# Designing a minibinder for Sesamum F-box protein PP2-B10

The target is F-box protein PP2-B10 from Sesamum.

Target sequence: MGKREVKWIFSLDPETGKNCFTLGAAKLVVFLPESWEIKSHPKSRFEEVVVPRDSWGFDIRGRINTRMLSPETLYEAYLVFELADKGTKMEYFALPFFARARVTNFFRGRELDIYRPRRQEKMVRLFQPSSGRDDGWMEIQLGCFYVGYGLRGEVEARLLDINYRMDIVVEGIEFRPIKAKKGTRSNFWISST

Starting minibinder: DNSEDMQELVENGGEQLSDETYQRVVKEVAGVKELPSLDDLTEEELLEVIKRLDREIVKKEEQ

The two are predicted to dock like this:
């Protein structure tokens, strides 16, 4: 009995019961593929990770069909990565990246002209106090998106750096459902005594 | 805290709909007569708004 090469992982989120999905680095689309190496990594859940070579371009994307995700569910996309040992610290502090997670929906075979999410691009920095994971990897949020009911679509999560080379090891992109918090609205006449 | 991201999704969805439809959805979810600030809604309420706006957009596109 042999194991297949693991390129993605499906699981159910214990808090919500919704689909959680991780694309391994081999399933990602990278700008200038010759500027990235595919390697094995002892800590990765996947056989392969991607590592930059000598490129100024940094444009990495993960795509999945929304049928792999739970409907009527809010999601976040995370890049899962490790900082390389050399030359990383001060350069990463000063340099923002642009991140986006976007859903493109289809209706009756045509792409819907729905402008949703027009302002999903955000600037992120790889060094953050809360970036660490229990498994020894780091993560940063690429964006938030909503998977609707009844429509087919494609999610694309992206990290972009157009200015600087950066030494990271990319394990993959993880799509996780978000549980909307219950809360009490700020209303001065509502109180518990 | 996901409130900022969820508010952005609400705003983007609302831009695809008439002001009347947007305001009706937000008021109905919040259970109020005057349009509230999105900062006053809980995450559960924001998600419900997102869901309803998405369904309104689909209905509009089915025309």
């Amino acid at each position: 009995m042999g194991k297949r090469e693991v390129k993605w992982i499906f699981s159910l989120d214990p808090e919500t019961g919704k689909n959680c999905f991780t694309l391994g680095a081999a399933k990602l689309v990278v700008f200038l593929p010759e500027s990235w190496e595919i390697k094995s990594h002892p800590k990765s859940r996947f056989e392969e990770v991607v590592v930059p070579r000598d490129s100024w371009g940094f444009d990495i994307r993960g795509r999945i069909n929304t049928r792999m995700l739970s409907p009527e569910t809010l999601y976040e996309a995370y890049l899962v990565f490790e900082l390389a040992d050399k030359g990383t610290k001060m350069e990463y502090f000063a340099l923002p990246f642009f991140a986006r997670a976007r859903v493109t929906n289809f209706f009756r075979g045509r792409e819907l002209d729905i402008y949703r999410p027009r302002r999903q691009e955000k600037m992120v920095r790889l060094f953050q106090p809360s970036s660490g994971r229990d498994d020894g990897w780091m993560e940063i949020q690429l964006g938030c998106f909503y998977v609707g009911y009844g429509l087919r679509g494609e999610v694309e999560a992206r990290l972009l750096d157009i200015n600087y080379r950066m030494d990271i090891v990319v394990e993959g992109i993880e799509f996780r459902p978000i549980k909307a918090k219950k809360g009490t609205r700020s209303n001065f006449w509502i109180s518990s005594t | 805290d996901n409130s900022e991201d969820m508010q952005e999704l609400v705003e983007n969805g609302g831009e695809q709909l008439s002001d009347e439809t947007y305001q009706r959805v937000v008021k109905e979810v919040a259970g109020v007569k005057e349009l509230p600030s999105l900062d006053d809604l809980t995450e559960e309420e924001l998600l419900e708004v997102i869901k309803r706006l998405d369904r309104e957009i689909v209905k509009k596109e089915e025309q």

All structures here are modeled, so every effect on binding is a prediction, not a measurement.

## Variant 1

The binder's Glu44 hydrogen-bonds backbone to backbone with target Lys181, Ile50 rests on target Tyr146, and Glu62 touches target Phe107. Where does Glu44→Ala/Ile50→Val/Glu62→Ala land relative to the starting design?

Prediction: Below it. Ala44 and Val50 keep their partners, but Ala62 has none, and binder Lys51 leaves target Glu72. Shorter side chains may simply cover less surface.

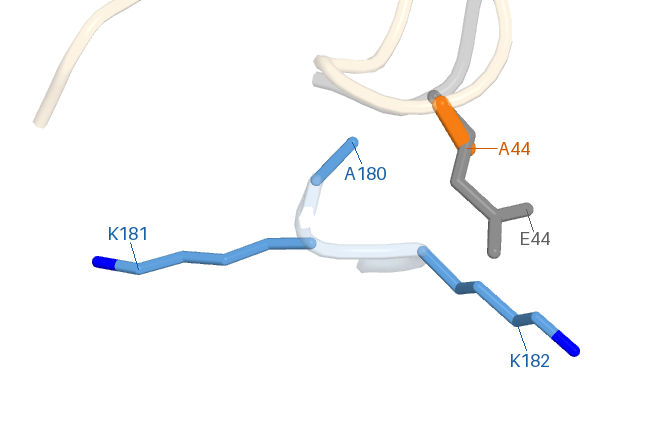
Glu44→Ala beside target Ala180, Lys181 and Lys182, with the old side chain gray, the new one orange and target residues blue. The close-ups each come from a single predicted structure, whose polar contacts are dashed; the description keeps to bonds found in a majority of the models.

## Variant 2

In the binder's first helix, Asp5 sits near the like-charged target Glu76, Glu8 grazes target Arg119, and Glu15 forms a salt bridge with target Arg118. With Asp5→Ile/Glu8→Phe/Glu15→Asp, would binding remain the same?

Prediction: No, it would decrease. Ile5 and Phe8 find hydrophobic partners, including target Leu74, but the binder shifts and Asp15 loses the salt bridge. The new packing apparently cannot repay the displaced contacts.

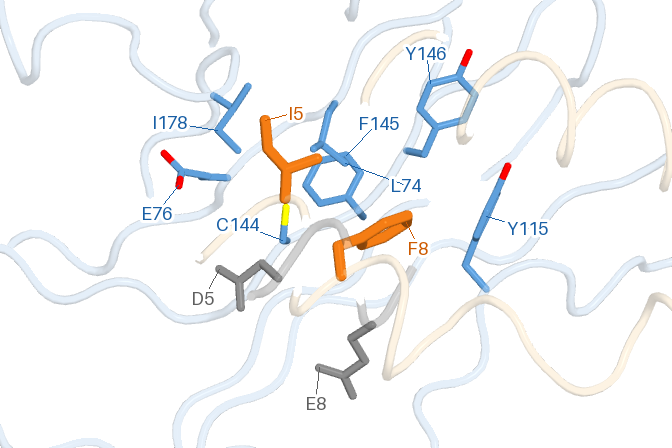
Glu8→Phe and Asp5→Ile with target Leu74, Glu76, Tyr115, Tyr146 and Ile178.

## Variant 3

Binder Asn2 lies against target Ile178, while Leu9 only brushes target Leu74, Cys144 and Tyr146. Could Asn2→His/Leu9→Ile strengthen binding?

Prediction: Yes, it likely does, and this becomes the working design. His2 adds a hydrogen bond to target Glu76, and Ile9 settles against target Tyr115, Phe145 and Tyr146. Either the polar bond or the closer aromatic packing could be responsible.

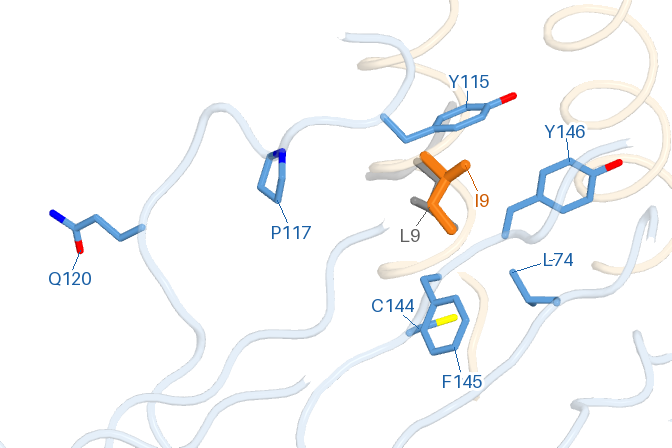
Leu9→Ile among target Leu74, Tyr115, Phe145 and Tyr146.

## Variant 4

Binder Met6 touches target Leu74, while Glu15 and Arg55 form salt bridges with target Arg118 and Glu72. What outcome is expected for Met6→Ile/Glu15→Trp/Arg55→Lys?

Prediction: Likely comparable to the working design, which stays. Ile6 still meets Leu74. Both salt bridges disappear as the binder shifts, perhaps offset by new contacts, including Trp15 against target Leu151.

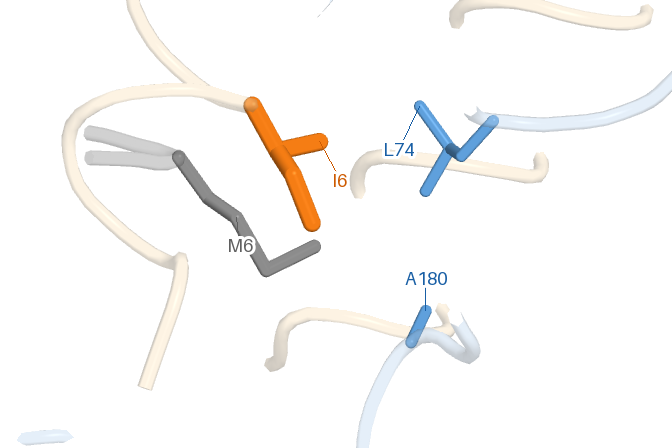
Met6→Ile near target Leu74 and Ala180.

## Variant 5

Binder Ile9 sits against three target aromatics, Lys33 has no stable partner, and Glu62 touches target Phe107. Where does Ile9→Val/Lys33→Arg/Glu62→Asn land relative to the working design?

Prediction: Below it. Val9 only skims target Cys144 and Tyr146, and neither Arg33 nor Asn62 engages. Valine, one carbon smaller, probably underfills the aromatic patch, though the lost Phe107 contact may also count.

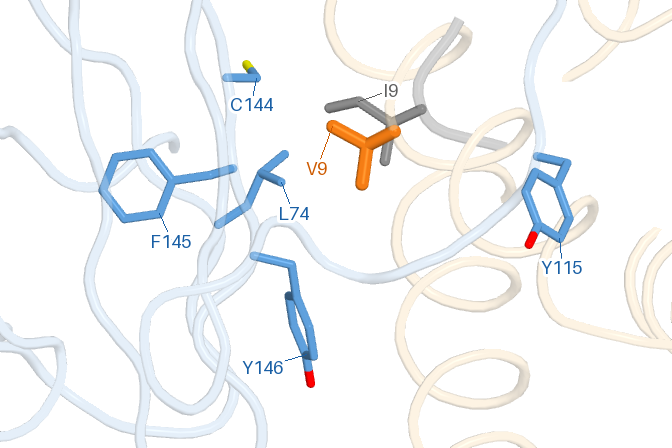
Ile9→Val near target Tyr115, Cys144, Phe145 and Tyr146.

## Variant 6

In the binder's third helix, Ile50 contacts target Tyr146 and Glu62 contacts target Phe107. With Ile50→Tyr/Glu62→Asp as the only difference, would binding hold steady?

Prediction: No, it would fall sharply. The model cannot place the binder reliably, so its contacts offer no explanation. Tyrosine may be too bulky beside Tyr146.

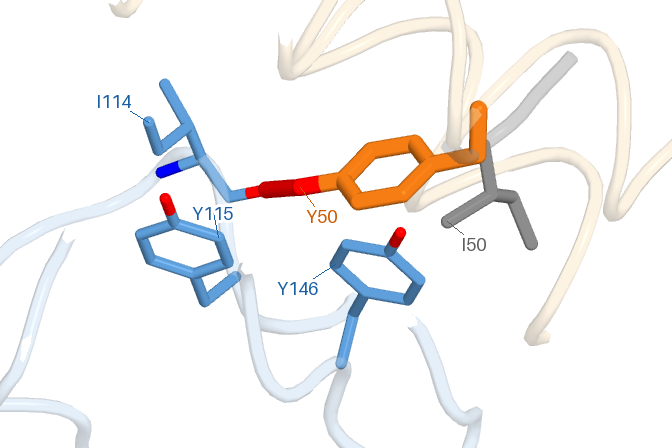
Ile50→Tyr beside target Ile114, Tyr115 and Tyr146.

## Variant 7

Binder Glu11 makes no lasting contact, and Thr42, in a loop, touches target Gly183. Could Glu11→Lys/Thr42→Phe boost affinity?

Prediction: No, it likely reduces it greatly. The binder shifts, neither new residue engages, and binder Ala30 loses its backbone hydrogen bond to target Arg185. The charge reversal might disfavor the target's arginine-rich loop nearby, but the replacements are not separated here.

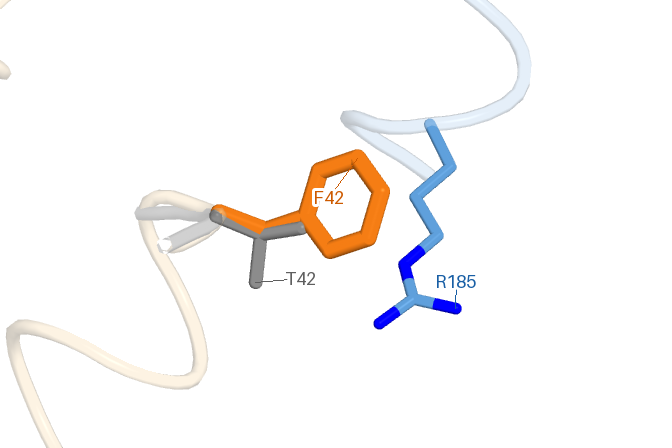
Thr42→Phe near target Arg185, with the old binder laid onto the new pose.

## Variant 8

Binder Glu44 meets target Lys181 and Lys182, Ile50 meets target Tyr146, and Glu61 forms a salt bridge with target Arg110. What is the expected effect of Glu44→Lys/Ile50→Leu/Glu61→Gln?

Prediction: Binding is likely severely impaired. Leu50 retains Tyr146, but the pose changes, Gln61 loses the salt bridge, and binder residues 43 and 44 lose their bonds to Lys181. Repulsion between Lys44 and the target's lysines is a plausible cause.

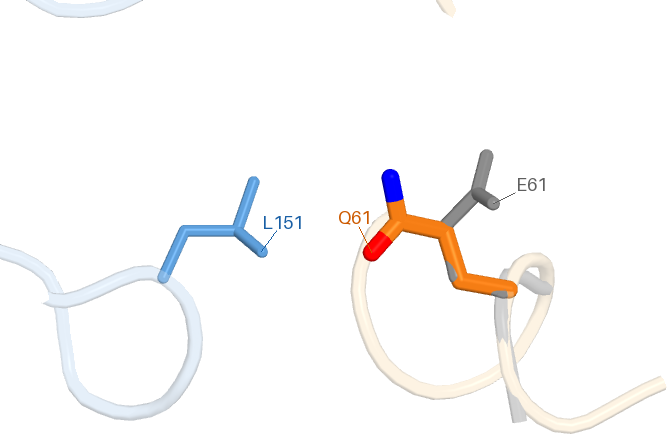
Glu61→Gln near target Leu151, with the old binder laid onto the new pose.

## Variant 9

Binder Lys33 has no steady partner, and Val58 leans on target Leu151. Where does Lys33→Thr/Val58→Asp land against the working design?

Prediction: Below it. Thr33 stays unengaged, Asp58 merely grazes target Tyr149, and the shifted binder loses its salt bridge to target Arg118. A carboxylate probably suits this hydrophobic spot poorly.

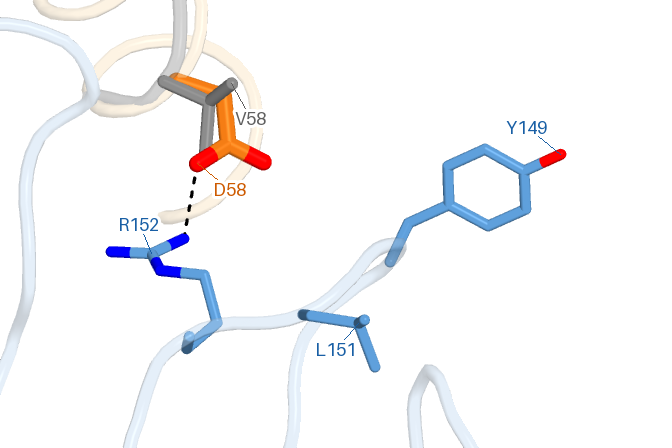
Val58→Asp near target Tyr149, Leu151 and Arg152.

## Variant 10

Binder Ala30 and Glu44 make backbone hydrogen bonds to target Arg185 and Lys181, respectively. Would binding be unchanged by Ala30→Tyr/Glu44→Phe?

Prediction: No, it would drop steeply. No dependable binding pose emerges. Either large ring might obstruct the close approach that backbone bonds require.

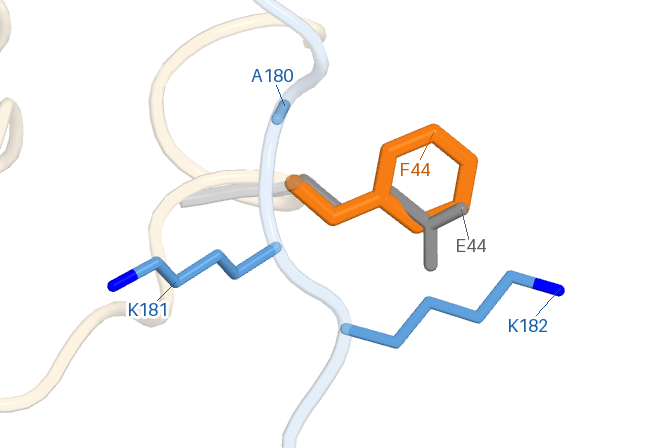
Glu44→Phe beside target Ala180, Lys181 and Lys182, with the variant laid onto the earlier design's pose.

## Variant 11

Binder Gly13 scarcely reaches target Ile114 and Tyr115, while Asp40 and Thr42 touch target Phe188 and Gly183. Could Gly13→Met/Asp40→Glu/Thr42→Phe improve binding?

Prediction: Yes, it likely does, giving a new working design. Met13 reaches target Tyr115 and Tyr146, plausibly filling space that glycine leaves empty. Glu40 takes over from binder Ala30 in backbone bonding to target Arg185, and Phe42 lies along target Gly183, Thr184 and Arg185. Phe42 also appears in variant 7, so its fit seems to depend on the accompanying replacements.

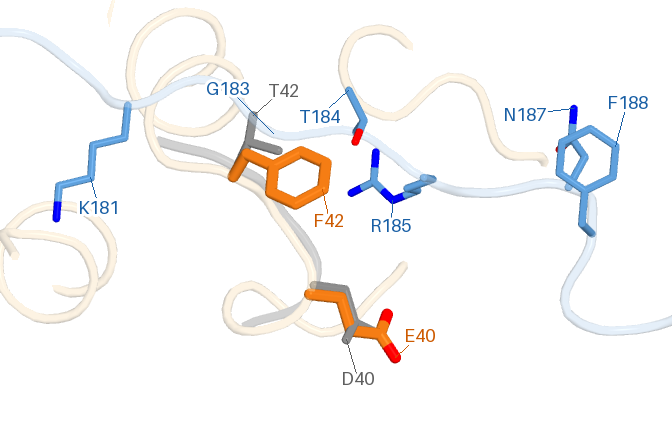
Thr42→Phe and Asp40→Glu near target Gly183, Thr184, Arg185 and Phe188.

## Variant 12

Binder His2 hydrogen-bonds to target Glu76, and Phe42 spans target Gly183 to Arg185. What should be expected from the double reversion His2→Asn/Phe42→Thr?

Prediction: Binding is likely much weaker. Asn2 keeps target Ile178 but loses the Glu76 bond, Thr42 reaches only Gly183, and the Arg185 bond passes back to binder Ala30. Either reversion could be costly.

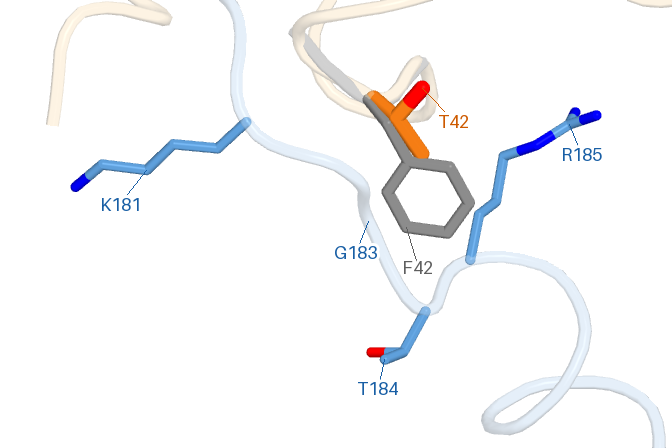
Phe42→Thr beside target Lys181, Gly183, Thr184 and Arg185.

## Variant 13

Binder Gln16 rests against target Ile114, and Phe42 covers target Gly183 to Arg185. Where does Gln16→Tyr/Phe42→Thr land relative to the working design?

Prediction: On par, so it is not adopted. Thr42 again reaches only Gly183, while Tyr16 keeps Ile114 and hydrogen-bonds to target Asp113. Either Tyr16 compensates for the lost ring, or the decline in variant 12 comes mainly from removing His2.

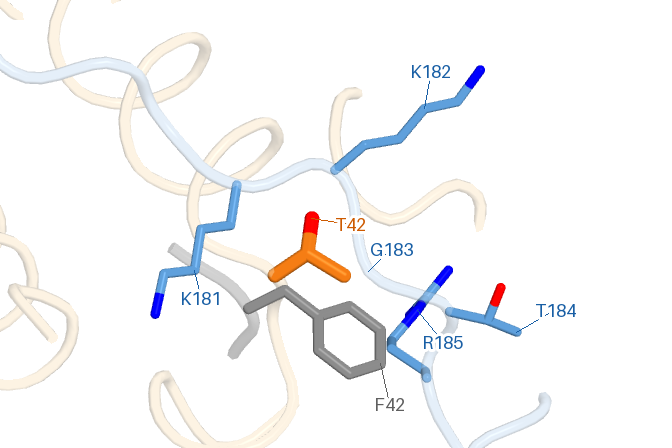
Phe42→Thr along target Lys181 to Arg185.

## Variant 14

Binder Gln16 contacts target Ile114, and Glu61 now only brushes target Leu112. With Gln16→Glu/Glu61→Ala, would binding stay the same?

Prediction: No, it would increase, and both replacements join the working design. Glu16 keeps Ile114, Ala61 makes no contact, and binder Asp5 and Glu8 now meet target Pro117. The replaced residues' contacts do not explain the gain, though extra negative charge may suit the target's arginine-rich loop.

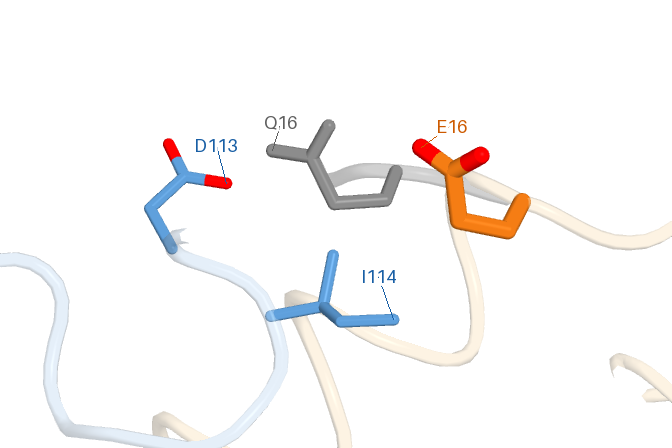
Gln16→Glu beside target Asp113 and Ile114.

## Variant 15

Binder Glu8 touches target Pro117, bonds to the Arg118 backbone and pairs with Arg119, while Glu16 touches target Ile114. Could Glu8→Ser/Glu16→Leu raise affinity?

Prediction: No, it likely stays level, and the working design stands. Ser8 keeps everything but the salt bridge, and Leu16 retains Ile114. That bridge seems dispensable, unless leucine's hydrophobic contact makes up for it.

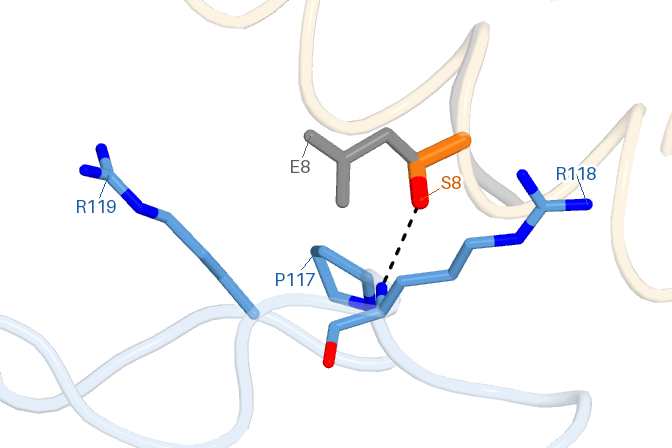
Glu8→Ser beside target Pro117, Arg118 and Arg119.

## Variant 16

Binder Met13 nestles against target Tyr115 and Tyr146, while Lys33 has no stable contact. What outcome is expected for Met13→Arg/Lys33→Gln?

Prediction: Binding is likely strongly impaired. Gln33 remains free, while Arg13 leaves the tyrosines and lies against target Arg118 in a shifted pose. Lost packing and like-charge repulsion probably both contribute.

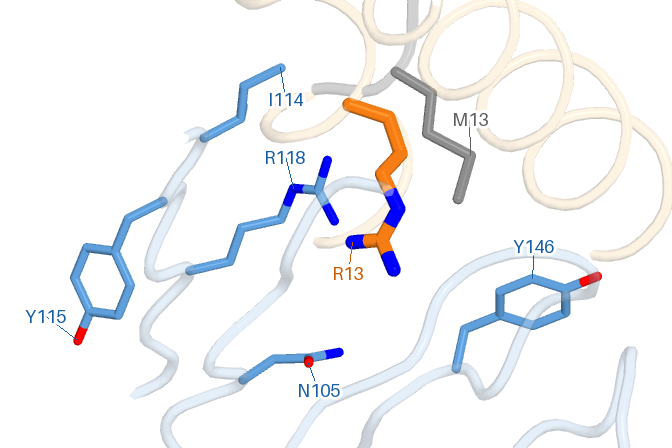
Met13→Arg near target Tyr115, Arg118 and Tyr146.

## Variant 17

Binder Asn12 hydrogen-bonds to target Asp113, Arg116 and Arg118, Glu16 touches target Ile114, and Asp54 bonds to target Tyr115 and the Tyr149 backbone. Where does Asn12→Pro/Glu16→Leu/Asp54→Ser land relative to the working design?

Prediction: Far below it, with no trustworthy pose. Leu16 is tolerated in variant 15, which casts suspicion on the other two. Proline can break the helix and cannot supply asparagine's bonds, and serine may be too short to replace Asp54.

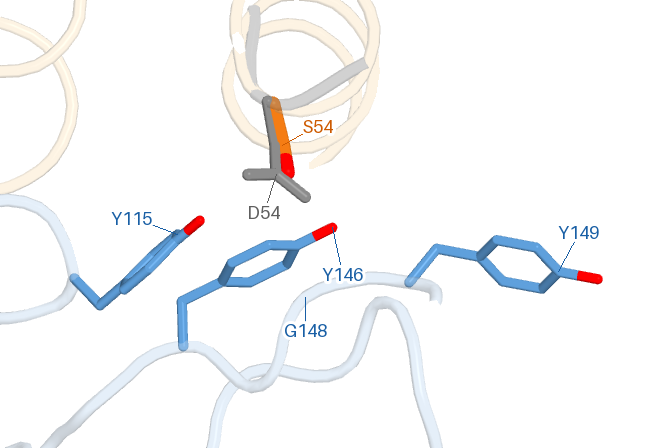
Asp54→Ser near target Tyr115, Tyr146, Gly148 and Tyr149, with the variant laid onto the earlier design's pose.

## What the target wants

The best design is variant 14, which carries the replacements from variants 3 and 11 as well. Its interface is confidently modeled, and it is predicted to bind far better than the start.

Final sequence: DHSEDMQEIVENMGEELSDETYQRVVKEVAGVKELPSLDELFEEELLEVIKRLDREIVKKAEQ

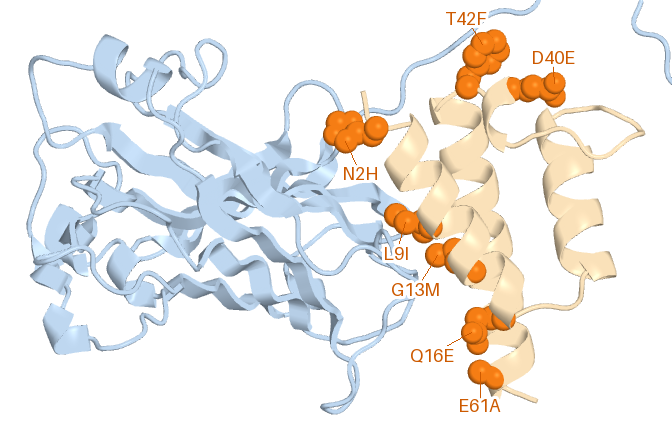
The final complex, with the target pale blue, the binder pale orange and side chains that differ from the start as orange spheres.

The predictions favor nonpolar side chains around target Tyr115 and Tyr146: binder Ile9, Met13, Leu47 and Ile50. Polar partners border them, with binder His2 bonding to target Glu76, Asn12 to the target's Asp113–Arg118 loop, and Asp54 to target Tyr115. Binder Glu8, Glu15 and Arg55 supply complementary charges, though their salt bridges appear negotiable. Binder residues 40 and 42 to 45 hold target Ala180 to Arg185 through backbone bonds, acidic side chains and Phe42, whose value depends on context.

The predictions disfavor positive charge at binder positions 11, 13 and 44, large rings at 30, 44 and 50, valine at 9, aspartate at 58, proline at 12 and serine at 54. Every variant combines replacements, so these preferences remain inferences.